# Designing a minibinder against an Sm domain-containing protein

The target is an Sm domain-containing protein from Trichonephila clavata, or possibly one domain of it: MSATVDNVPIVNPRPFLRSLVGKWVIMKLKWGLTLKGRLVISDQYVNIQLDLVEIYDGETLLSHTHTILIRCNSMVYIHELHDEECEKIVSNWQSRGEFHEIQQQG

The starting design is a minibinder of 91 residues: EIEFFILKNLKGDEISDIKIIYSGKGNEKIIEKLEKLIKNRPKAKEILKKLVKEEKDEFKEFYKKYGVKKYTIMIEFSEEEFKEFIKEILK

Structure prediction before any mutation:
Amino acid sequence: MSATVDNVPIVNPRPFLRSLVGKWVIMKLKWGLTLKGRLVISDQYVNIQLDLVEIYDGETLLSHTHTILIRCNSMVYIHELHDEECEKIVSNWQSRGEFHEIQQQG
Amino acid sequence: EIEFFILKNLKGDEISDIKIIYSGKGNEKIIEKLEKLIKNRPKAKEILKKLVKEEKDEFKEFYKKYGVKKYTIMIEFSEEEFKEFIKEILK
């Protein structure tokens, strides 16, 4: 029991993470904060770069930043944001006048 | 009851933005004073640069491959570590 709980069965995360590149994601950190942003890079060590990031404690927005680097061992889970939340986060960044990601379709 | 610092690096060890994430309630005025205190102390920047460098070593291959120049990292302080940090920068 304890080994299974502490070591939730791990699907190979690299194909899943690659499928998320370019998408808006929500990531839970092990000490309780939540990040919402666009997944830009995931490397072979599961280090992660998110762009256009909002940092939350529960539903409270604490801070925002253009780019954050997260180590694998800080992540509890990650999944794609729902369309309505994507619209909200894009709107937030547009209102700040700092949203350039859409115009840099590379 | 300060739990986290959010630091923004522009270029290697340079620190441009400092935000304290505070878990307690009713202490926002103290947090604002602490943020200003830290930003205005050269010793704080020196200590934070060391912590950034240590954290950056964990991303060594990432930096080499992708060349990220402008980014944020999170530095976690326990309450005891934060007290020692403040004590050190006030010397």
């Amino acid at each position: 029991m304890s080994a299974t709980v502490d070591n939730v069965p791990i699907v190979n995360p690299r194909p899943f993470l690659r499928s998320l590149v370019g998408k808006w994601v929500i990531m839970k950190l092990k000490w309780g904060l939540t990040l919402k942003g666009r997944l830009v890079i995931s490397d072979q060590y599961v280090n992660i770069q998110l762009d256009l990031v909002e940092i939350y404690d529960g539903e409270t927005l604490l801070s925002h930043t253009h780019t954050i680097l997260i180590r694998c061992n800080s992540m509890v889970y990650i999944h794609e944001l729902h369309d309505e939340e994507c619209e909200k986060i894009v709107s937030n960044w547009q209102s700040r006048g700092e949203f350039h990601e859409i115009q840099q379709q590379g | 009851e300060i739990e986290f610092f959010i630091l923004k690096n522009l270029k290697g060890d340079e620190i441009s933005d400092i935000k304290i994430i505070y878990s307690g309630k009713g202490n926002e005025k103290i947090i604002e004073k602490l943020e200003k205190l830290i930003k205005n102390r050269p010793k704080a920047k020196e200590i934070l640069k060391k912590l950034v460098k240590e954290e950056k070593d964990e991303f060594k291959e990432f930096y080499k491959k992708y060349g990220v120049k402008k980014y944020t990292i999170m530095i976690e302080f326990s309450e005891e570590e934060f007290k020692e940090f403040i004590k050190e920068i006030l010397k």

The site lies mostly on the target's strands. Strand 3 of the binder pairs with one of them through backbone hydrogen bonds from binder Thr72 to target Thr67 and Leu69. Binder helix 2 lays Phe59, Phe62 and Tyr66 across a surface that includes target Ile41, Asn47 and Leu69, and its Glu55 forms a salt bridge with target Arg71. Elsewhere, binder Ile21 and Met74 meet a hydrophobic patch made of target Trp31, Leu33, Ile55, Leu62 and Ile68.

Nothing here has been measured; all structures and effects on binding are computed predictions. Each trial mutates the best design so far, called the template, and is compared with it.

1. Variant E55A shows a predicted loss in affinity for the target. In the template, Glu55 on binder helix 2 pairs its negative charge with target Arg71. Alanine has neither the charge nor the reach to do so, and the variant cannot be placed on the target with confidence. The missing salt bridge is a plausible cause, and Glu55 stays.

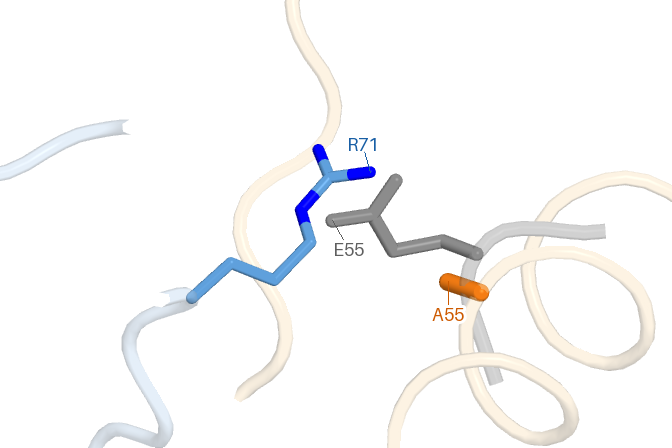
E55A beside target Arg71, with the old side chain in gray, the new one in orange and the target in blue. Each close-up shows one of several predicted models, with close polar atoms joined by dashes; some don't hold up in repeat predictions, and the text doesn't count them.

2. Predicted binding after F62T is reduced, though only tentatively. Binder Phe62, on helix 2, spreads its ring over target Ile41, Asp43, Asn47, Gln49 and Leu69. With threonine there is no reliable model of the complex. A small, beta-branched side chain probably cannot cover so broad a surface, and it also suits a helix less well. The template is unchanged.

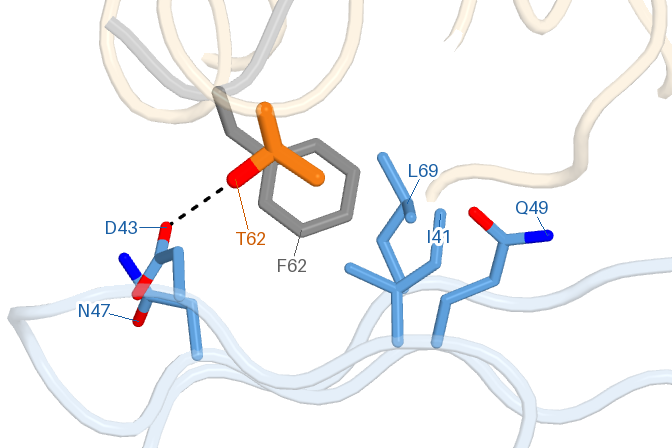
F62T among target Ile41, Asp43, Asn47, Gln49 and Leu69.

3. The K8Y and F59E mutations together are predicted to reduce affinity. Lys8, on binder strand 1, has no lasting contact with the target, whereas Phe59 on helix 2 rests against target Asn47, Leu69, Ile70 and Arg71. The variant's position is uncertain. Putting a charge against leucine and isoleucine is the likelier problem, even with an arginine nearby, but this trial cannot separate the mutations. Neither is kept.

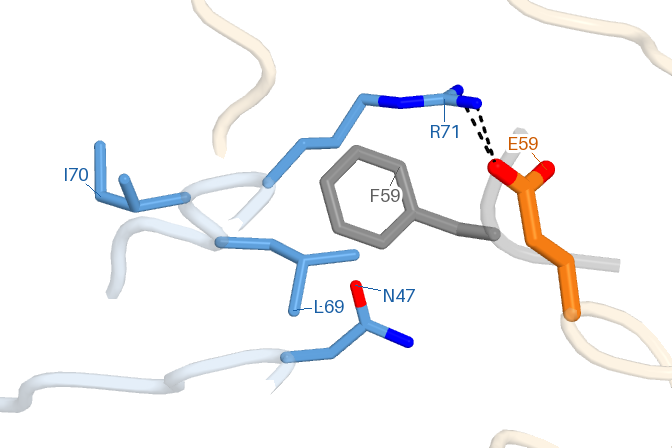
F59E with target Asn47, Leu69, Ile70 and Arg71.

4. The computed verdict on Y71V is reduced binding. Tyr71, on binder strand 3, leans on target Leu69, and the valine variant finds no dependable placement. Valine is generally comfortable in a strand, so the loss more likely reflects the missing reach and flat surface of the ring. Tyrosine remains.

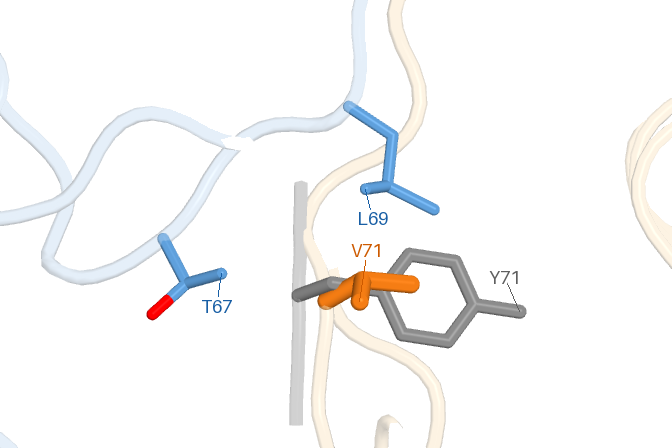
Y71V near target Thr67 and Leu69.

5. The K70Y variant is expected to engage the target less strongly than the template does. Lys70, on binder strand 3, only grazes target Thr67, yet with tyrosine in its place the complex is no longer modelled confidently. So faint a contact does not explain the result. The mutation is dropped.

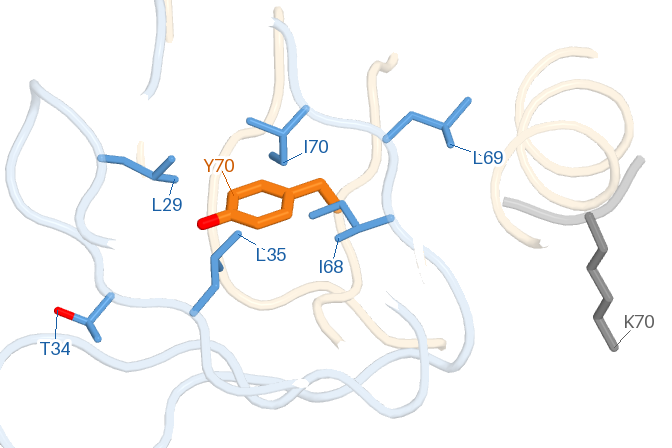
K70Y laid onto the earlier design's pose, with target Leu29, Thr34, Leu35, Ile68, Leu69 and Ile70.

6. The variant with F59A and V68I is judged detrimental to predicted binding. Alanine removes the binder ring that covers target Asn47, Leu69, Ile70 and Arg71, while Val68, in a binder loop, only brushes target Gln49 and Thr67 to begin with. The new arrangement is too uncertain to read. Losing the ring seems the greater disturbance, although isoleucine may contribute, and both mutations are discarded.

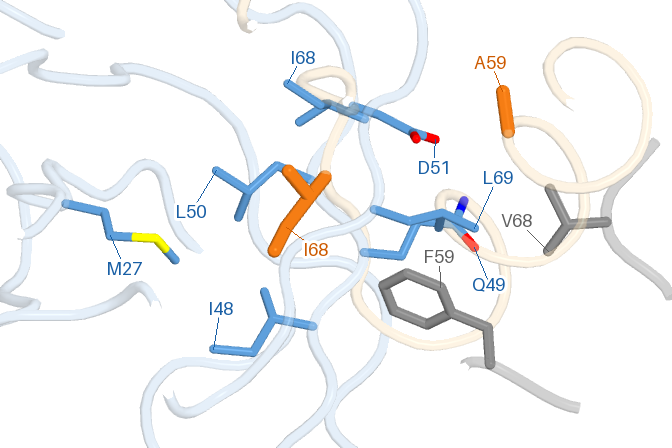
F59A and V68I laid onto the earlier design's pose, with target residues including Ile48, Gln49, Ile68 and Leu69.

7. Variant I21L shows a predicted gain in affinity. On binder strand 2, both the old and the new side chain lie against target Ile55 and Leu62. Leucine has the same size and hydrophobic character as isoleucine but branches farther from the backbone, so it may fit this patch more comfortably; the contacts alone show no difference. I21L enters the template.

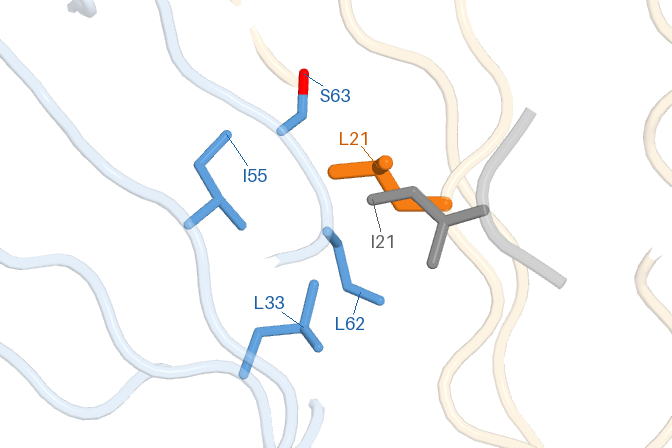
I21L with target Leu33, Ile55, Leu62 and Ser63.

8. Modelled binding after Y71I is sharply reduced. The ring of binder Tyr71, which rests on target Leu69, gives way to a side chain a little larger than valine, and again no trustworthy complex emerges. The two results suggest that hydrophobicity and strand preference are not enough at this position. Tyr71 is retained.

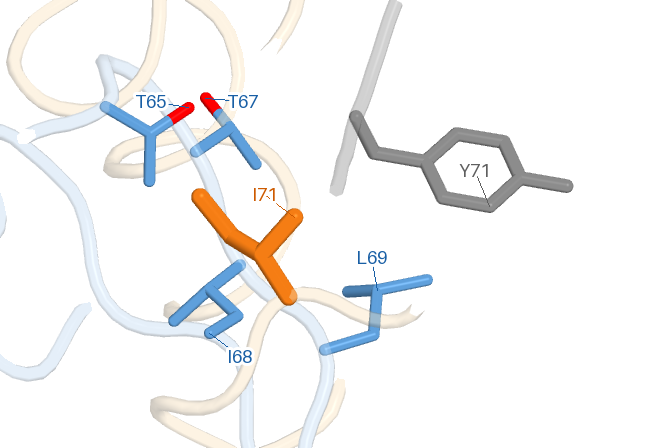
Y71I laid onto the earlier design's pose, with target Thr65, Thr67, Ile68 and Leu69.

9. The E55S and E58A mutations together reduce predicted affinity. Both sit on binder helix 2 near target Arg71, which Glu55 only just reaches in this template and Glu58 lies against. Ser55 makes no persistent contact, while Ala58 still touches the arginine. Removing both negative charges plausibly weakens the attraction to it, though the share of each mutation is unknown. Both glutamates stay.

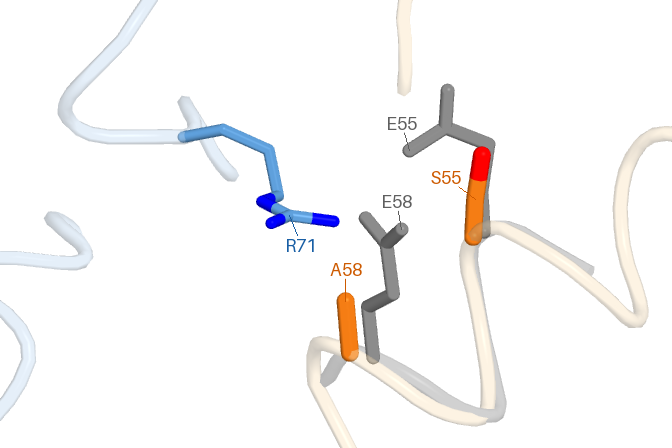
E58A and E55S beside target Arg71.

10. The computed verdict on S23K is improved binding. Ser23, in a binder loop, scarcely reaches target Trp31, Leu33 and Asp57. Lysine donates a hydrogen bond to the Trp31 backbone and lies along Leu33 and Asp57, while binder Met74 shifts its contact from target Ile68 to Leu33. A long hydrocarbon stem with a positive tip appears to suit this mixed hydrophobic and acidic spot. S23K is carried forward with I21L.

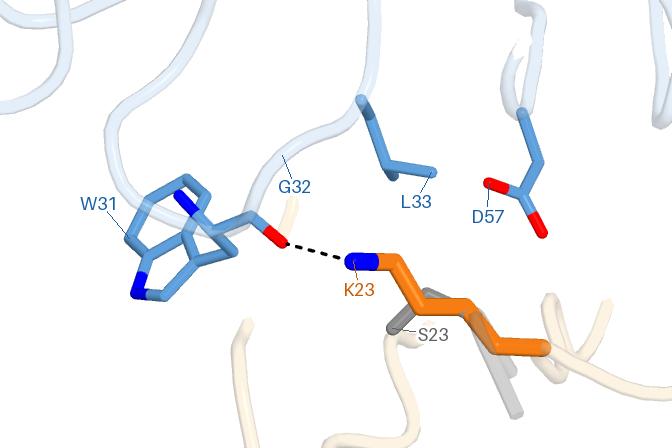
S23K with target Trp31, Gly32, Leu33 and Asp57.

11. The K39R variant is predicted to engage the target less strongly than the template does. Neither lysine nor arginine at this site on binder helix 1 holds a contact with the target. Elsewhere, binder Tyr63 picks up target Leu69, and binder Lys23 loses target Asp57. These indirect shifts offer no clear explanation, and the mutation is not kept.

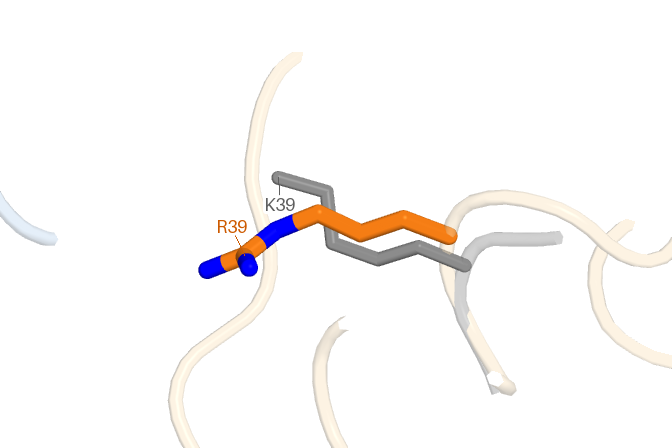
K39R, with no target residue close enough to be drawn.

12. F59E, now tried alone, is judged highly detrimental to predicted binding. The binder ring that covers target Asn47, Leu69, Ile70 and Arg71 is gone, and the binder has no convincing placement. This mutation is therefore harmful without K8Y. Together with the variant containing F59A, it suggests a need for nonpolar bulk that a possible charge pair with Arg71 cannot replace. Phe59 stays.

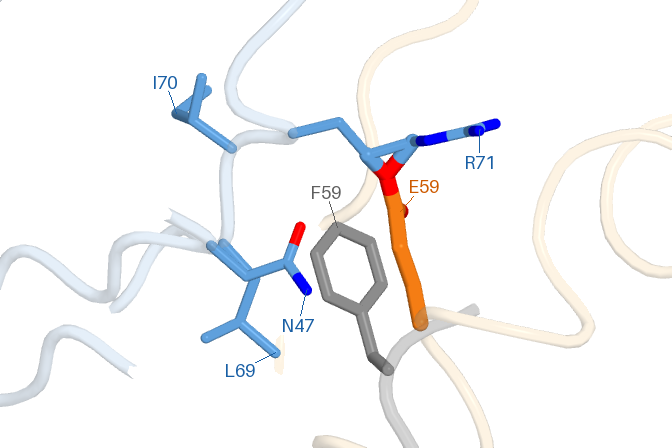
F59E among target Asn47, Leu69, Ile70 and Arg71.

13. The variant with K23A and E55W shows a large predicted loss in affinity. Alanine removes the binder side chain that reaches target Trp31, Leu33 and Asp57, and tryptophan removes the salt bridge that binder Glu55 makes with target Arg71 in this template. The resulting complex is uncertain. Two separate parts of the interface change at once, so either or both could be responsible. Neither mutation is adopted.

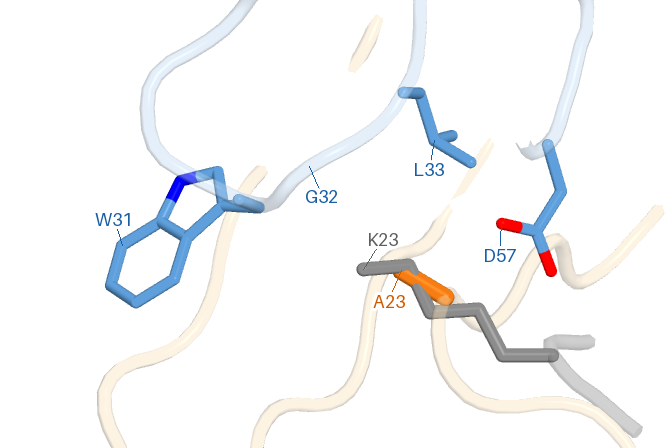
K23A with target Trp31, Gly32, Leu33 and Asp57.

14. Predicted binding after E76P is improved. Position 76, on binder strand 3, touches target Trp31 both before and after, and binder Met74 gains a contact with target Ile55. Proline often sits well against an aromatic face, and it also restricts the backbone; either property could help here. E76P joins the template.

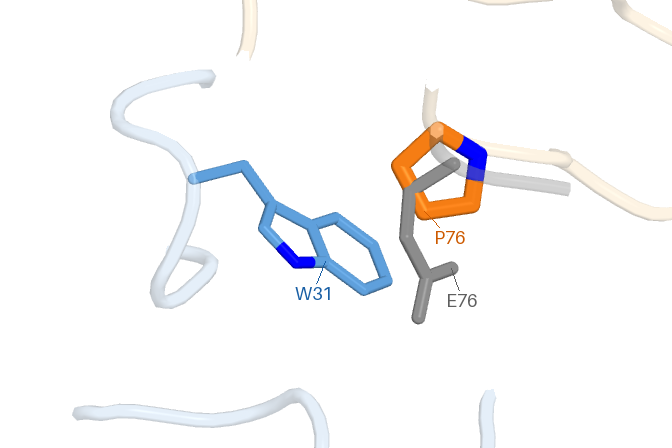
E76P beside target Trp31.

15. The Y22Q mutation is roughly neutral with respect to predicted affinity. On binder strand 2, tyrosine and glutamine alike only skim target Leu62. Binder Gly24 gains a backbone hydrogen bond to target Asp57, while binder Lys23 loses its contact with target Leu33. The ring seems to contribute little at this marginal position, and the template keeps Tyr22 for want of a gain.

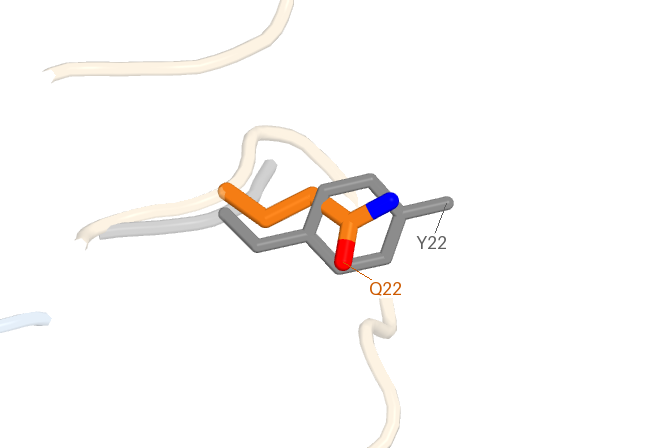
Y22Q, with no target residue near enough to be drawn.

16. The computed verdict on D57E with Y71I is greatly reduced binding. Binder position 57, on helix 2, has no regular target contact with either acid. Binder Tyr71 touches target Thr67 and Leu69 in this template, whereas isoleucine keeps only Leu69. Since Y71I alone is very damaging in trial 8, it probably accounts for the loss here too. Both mutations are set aside.

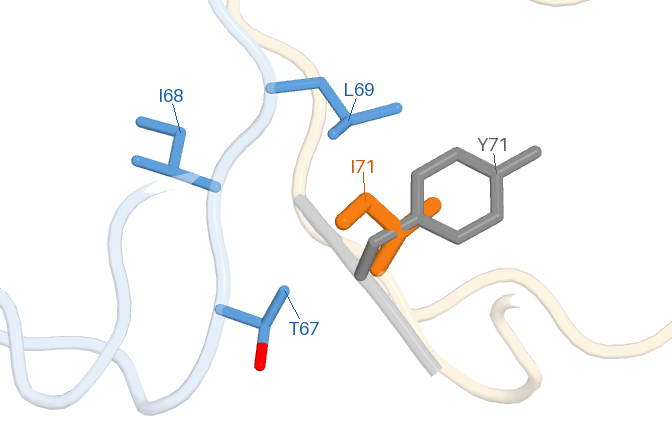
Y71I with target Thr67, Ile68 and Leu69.

17. The T72Y variant is expected to engage the target far less strongly than the template does. Besides pairing its backbone with target Thr67 and Leu69, binder Thr72 hydrogen-bonds to target Thr65 and the Thr67 backbone, and fits against Thr65 and Ile68. With tyrosine, no credible bound arrangement is found. Its hydroxyl lies much farther out, and its bulk may push the paired strands apart. Thr72 remains.

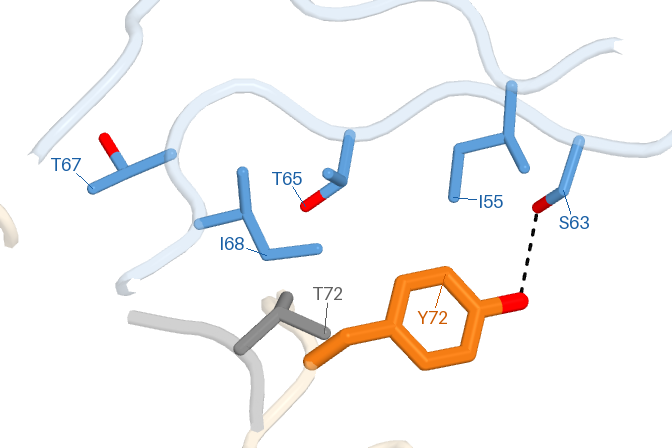
T72Y with target Ile55, Ser63, Thr65, Thr67 and Ile68.

18. The variant with E55K and P76I is judged highly detrimental to predicted binding. Binder Glu55 lightly touches target Arg71 in this template, and lysine loses that contact. Binder Ile76 still meets target Trp31, but binder Met74 no longer does, while binder Tyr66 gains target Asp43. Repulsion from the arginine and a poorer fit around the tryptophan are both possible causes. The template is unchanged.

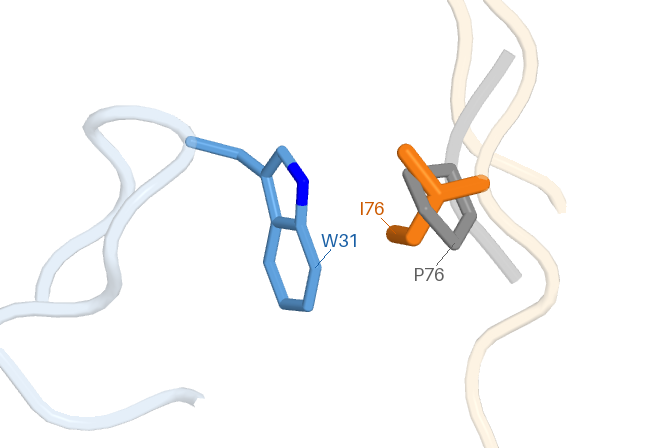
P76I beside target Trp31.

19. The variant with K8L and D13K shows a predicted gain in affinity. Position 8 lies on binder strand 1 and position 13 in a binder loop, and neither holds a target contact before or after. The contacts thus do not explain the gain. An effect on the binder's own fold is conceivable, but it cannot be assigned to either mutation. Both are kept.

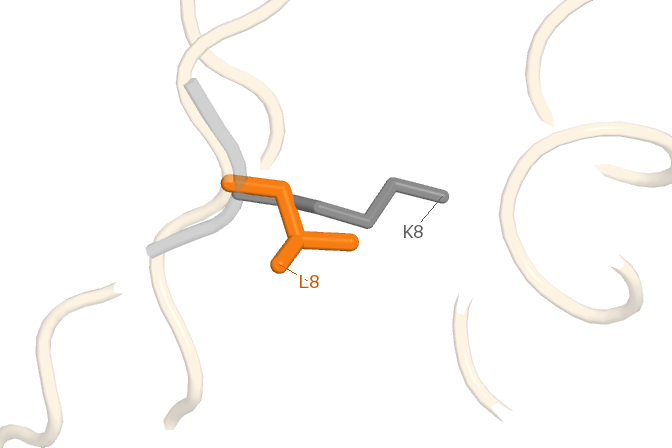
K8L, with no target residue close enough to be drawn.

The best design overall carries K8L, D13K, I21L, S23K and E76P. It is predicted to bind far better than the starting design, and its interface is modelled with confidence.

Its sequence is: EIEFFILLNLKGKEISDIKILYKGKGNEKIIEKLEKLIKNRPKAKEILKKLVKEEKDEFKEFYKKYGVKKYTIMIPFSEEEFKEFIKEILK

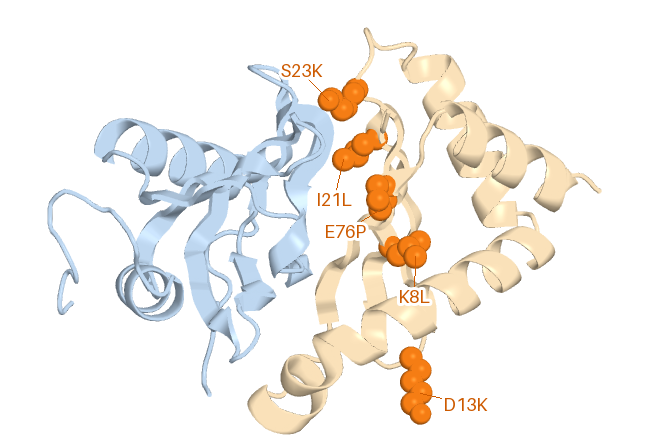
The whole final complex, with the target in pale blue, the binder in pale orange and the side chains that differ from the start as orange spheres.

Against this target, the predictions favor a paired strand flanked by aromatic side chains. Binder position 72 suits a compact hydrogen-bonding residue, threonine, next to target Thr65 and Thr67. Binder Phe59, Tyr71 and, less certainly, Phe62 supply large rings around target Leu69. Acidic side chains at binder positions 55 and 58 suit target Arg71, and both form salt bridges with it in the final model.

On the target's hydrophobic patch, the predictions favor leucine at binder position 21 against Ile55 and Leu62, proline at 76 against Trp31, and a lysine at 23 long enough to reach the Trp31 backbone. Binder Ile2, Phe5, Leu7 and Met74 also cover this patch, although no trial tests them.

The predictions argue against replacing the interface rings with small, beta-branched or charged residues, putting a bulky ring at binder position 72, or stripping away the negative charge that faces target Arg71. Binder positions with little or no contact also deserve care, since mutations there move predicted binding in both directions.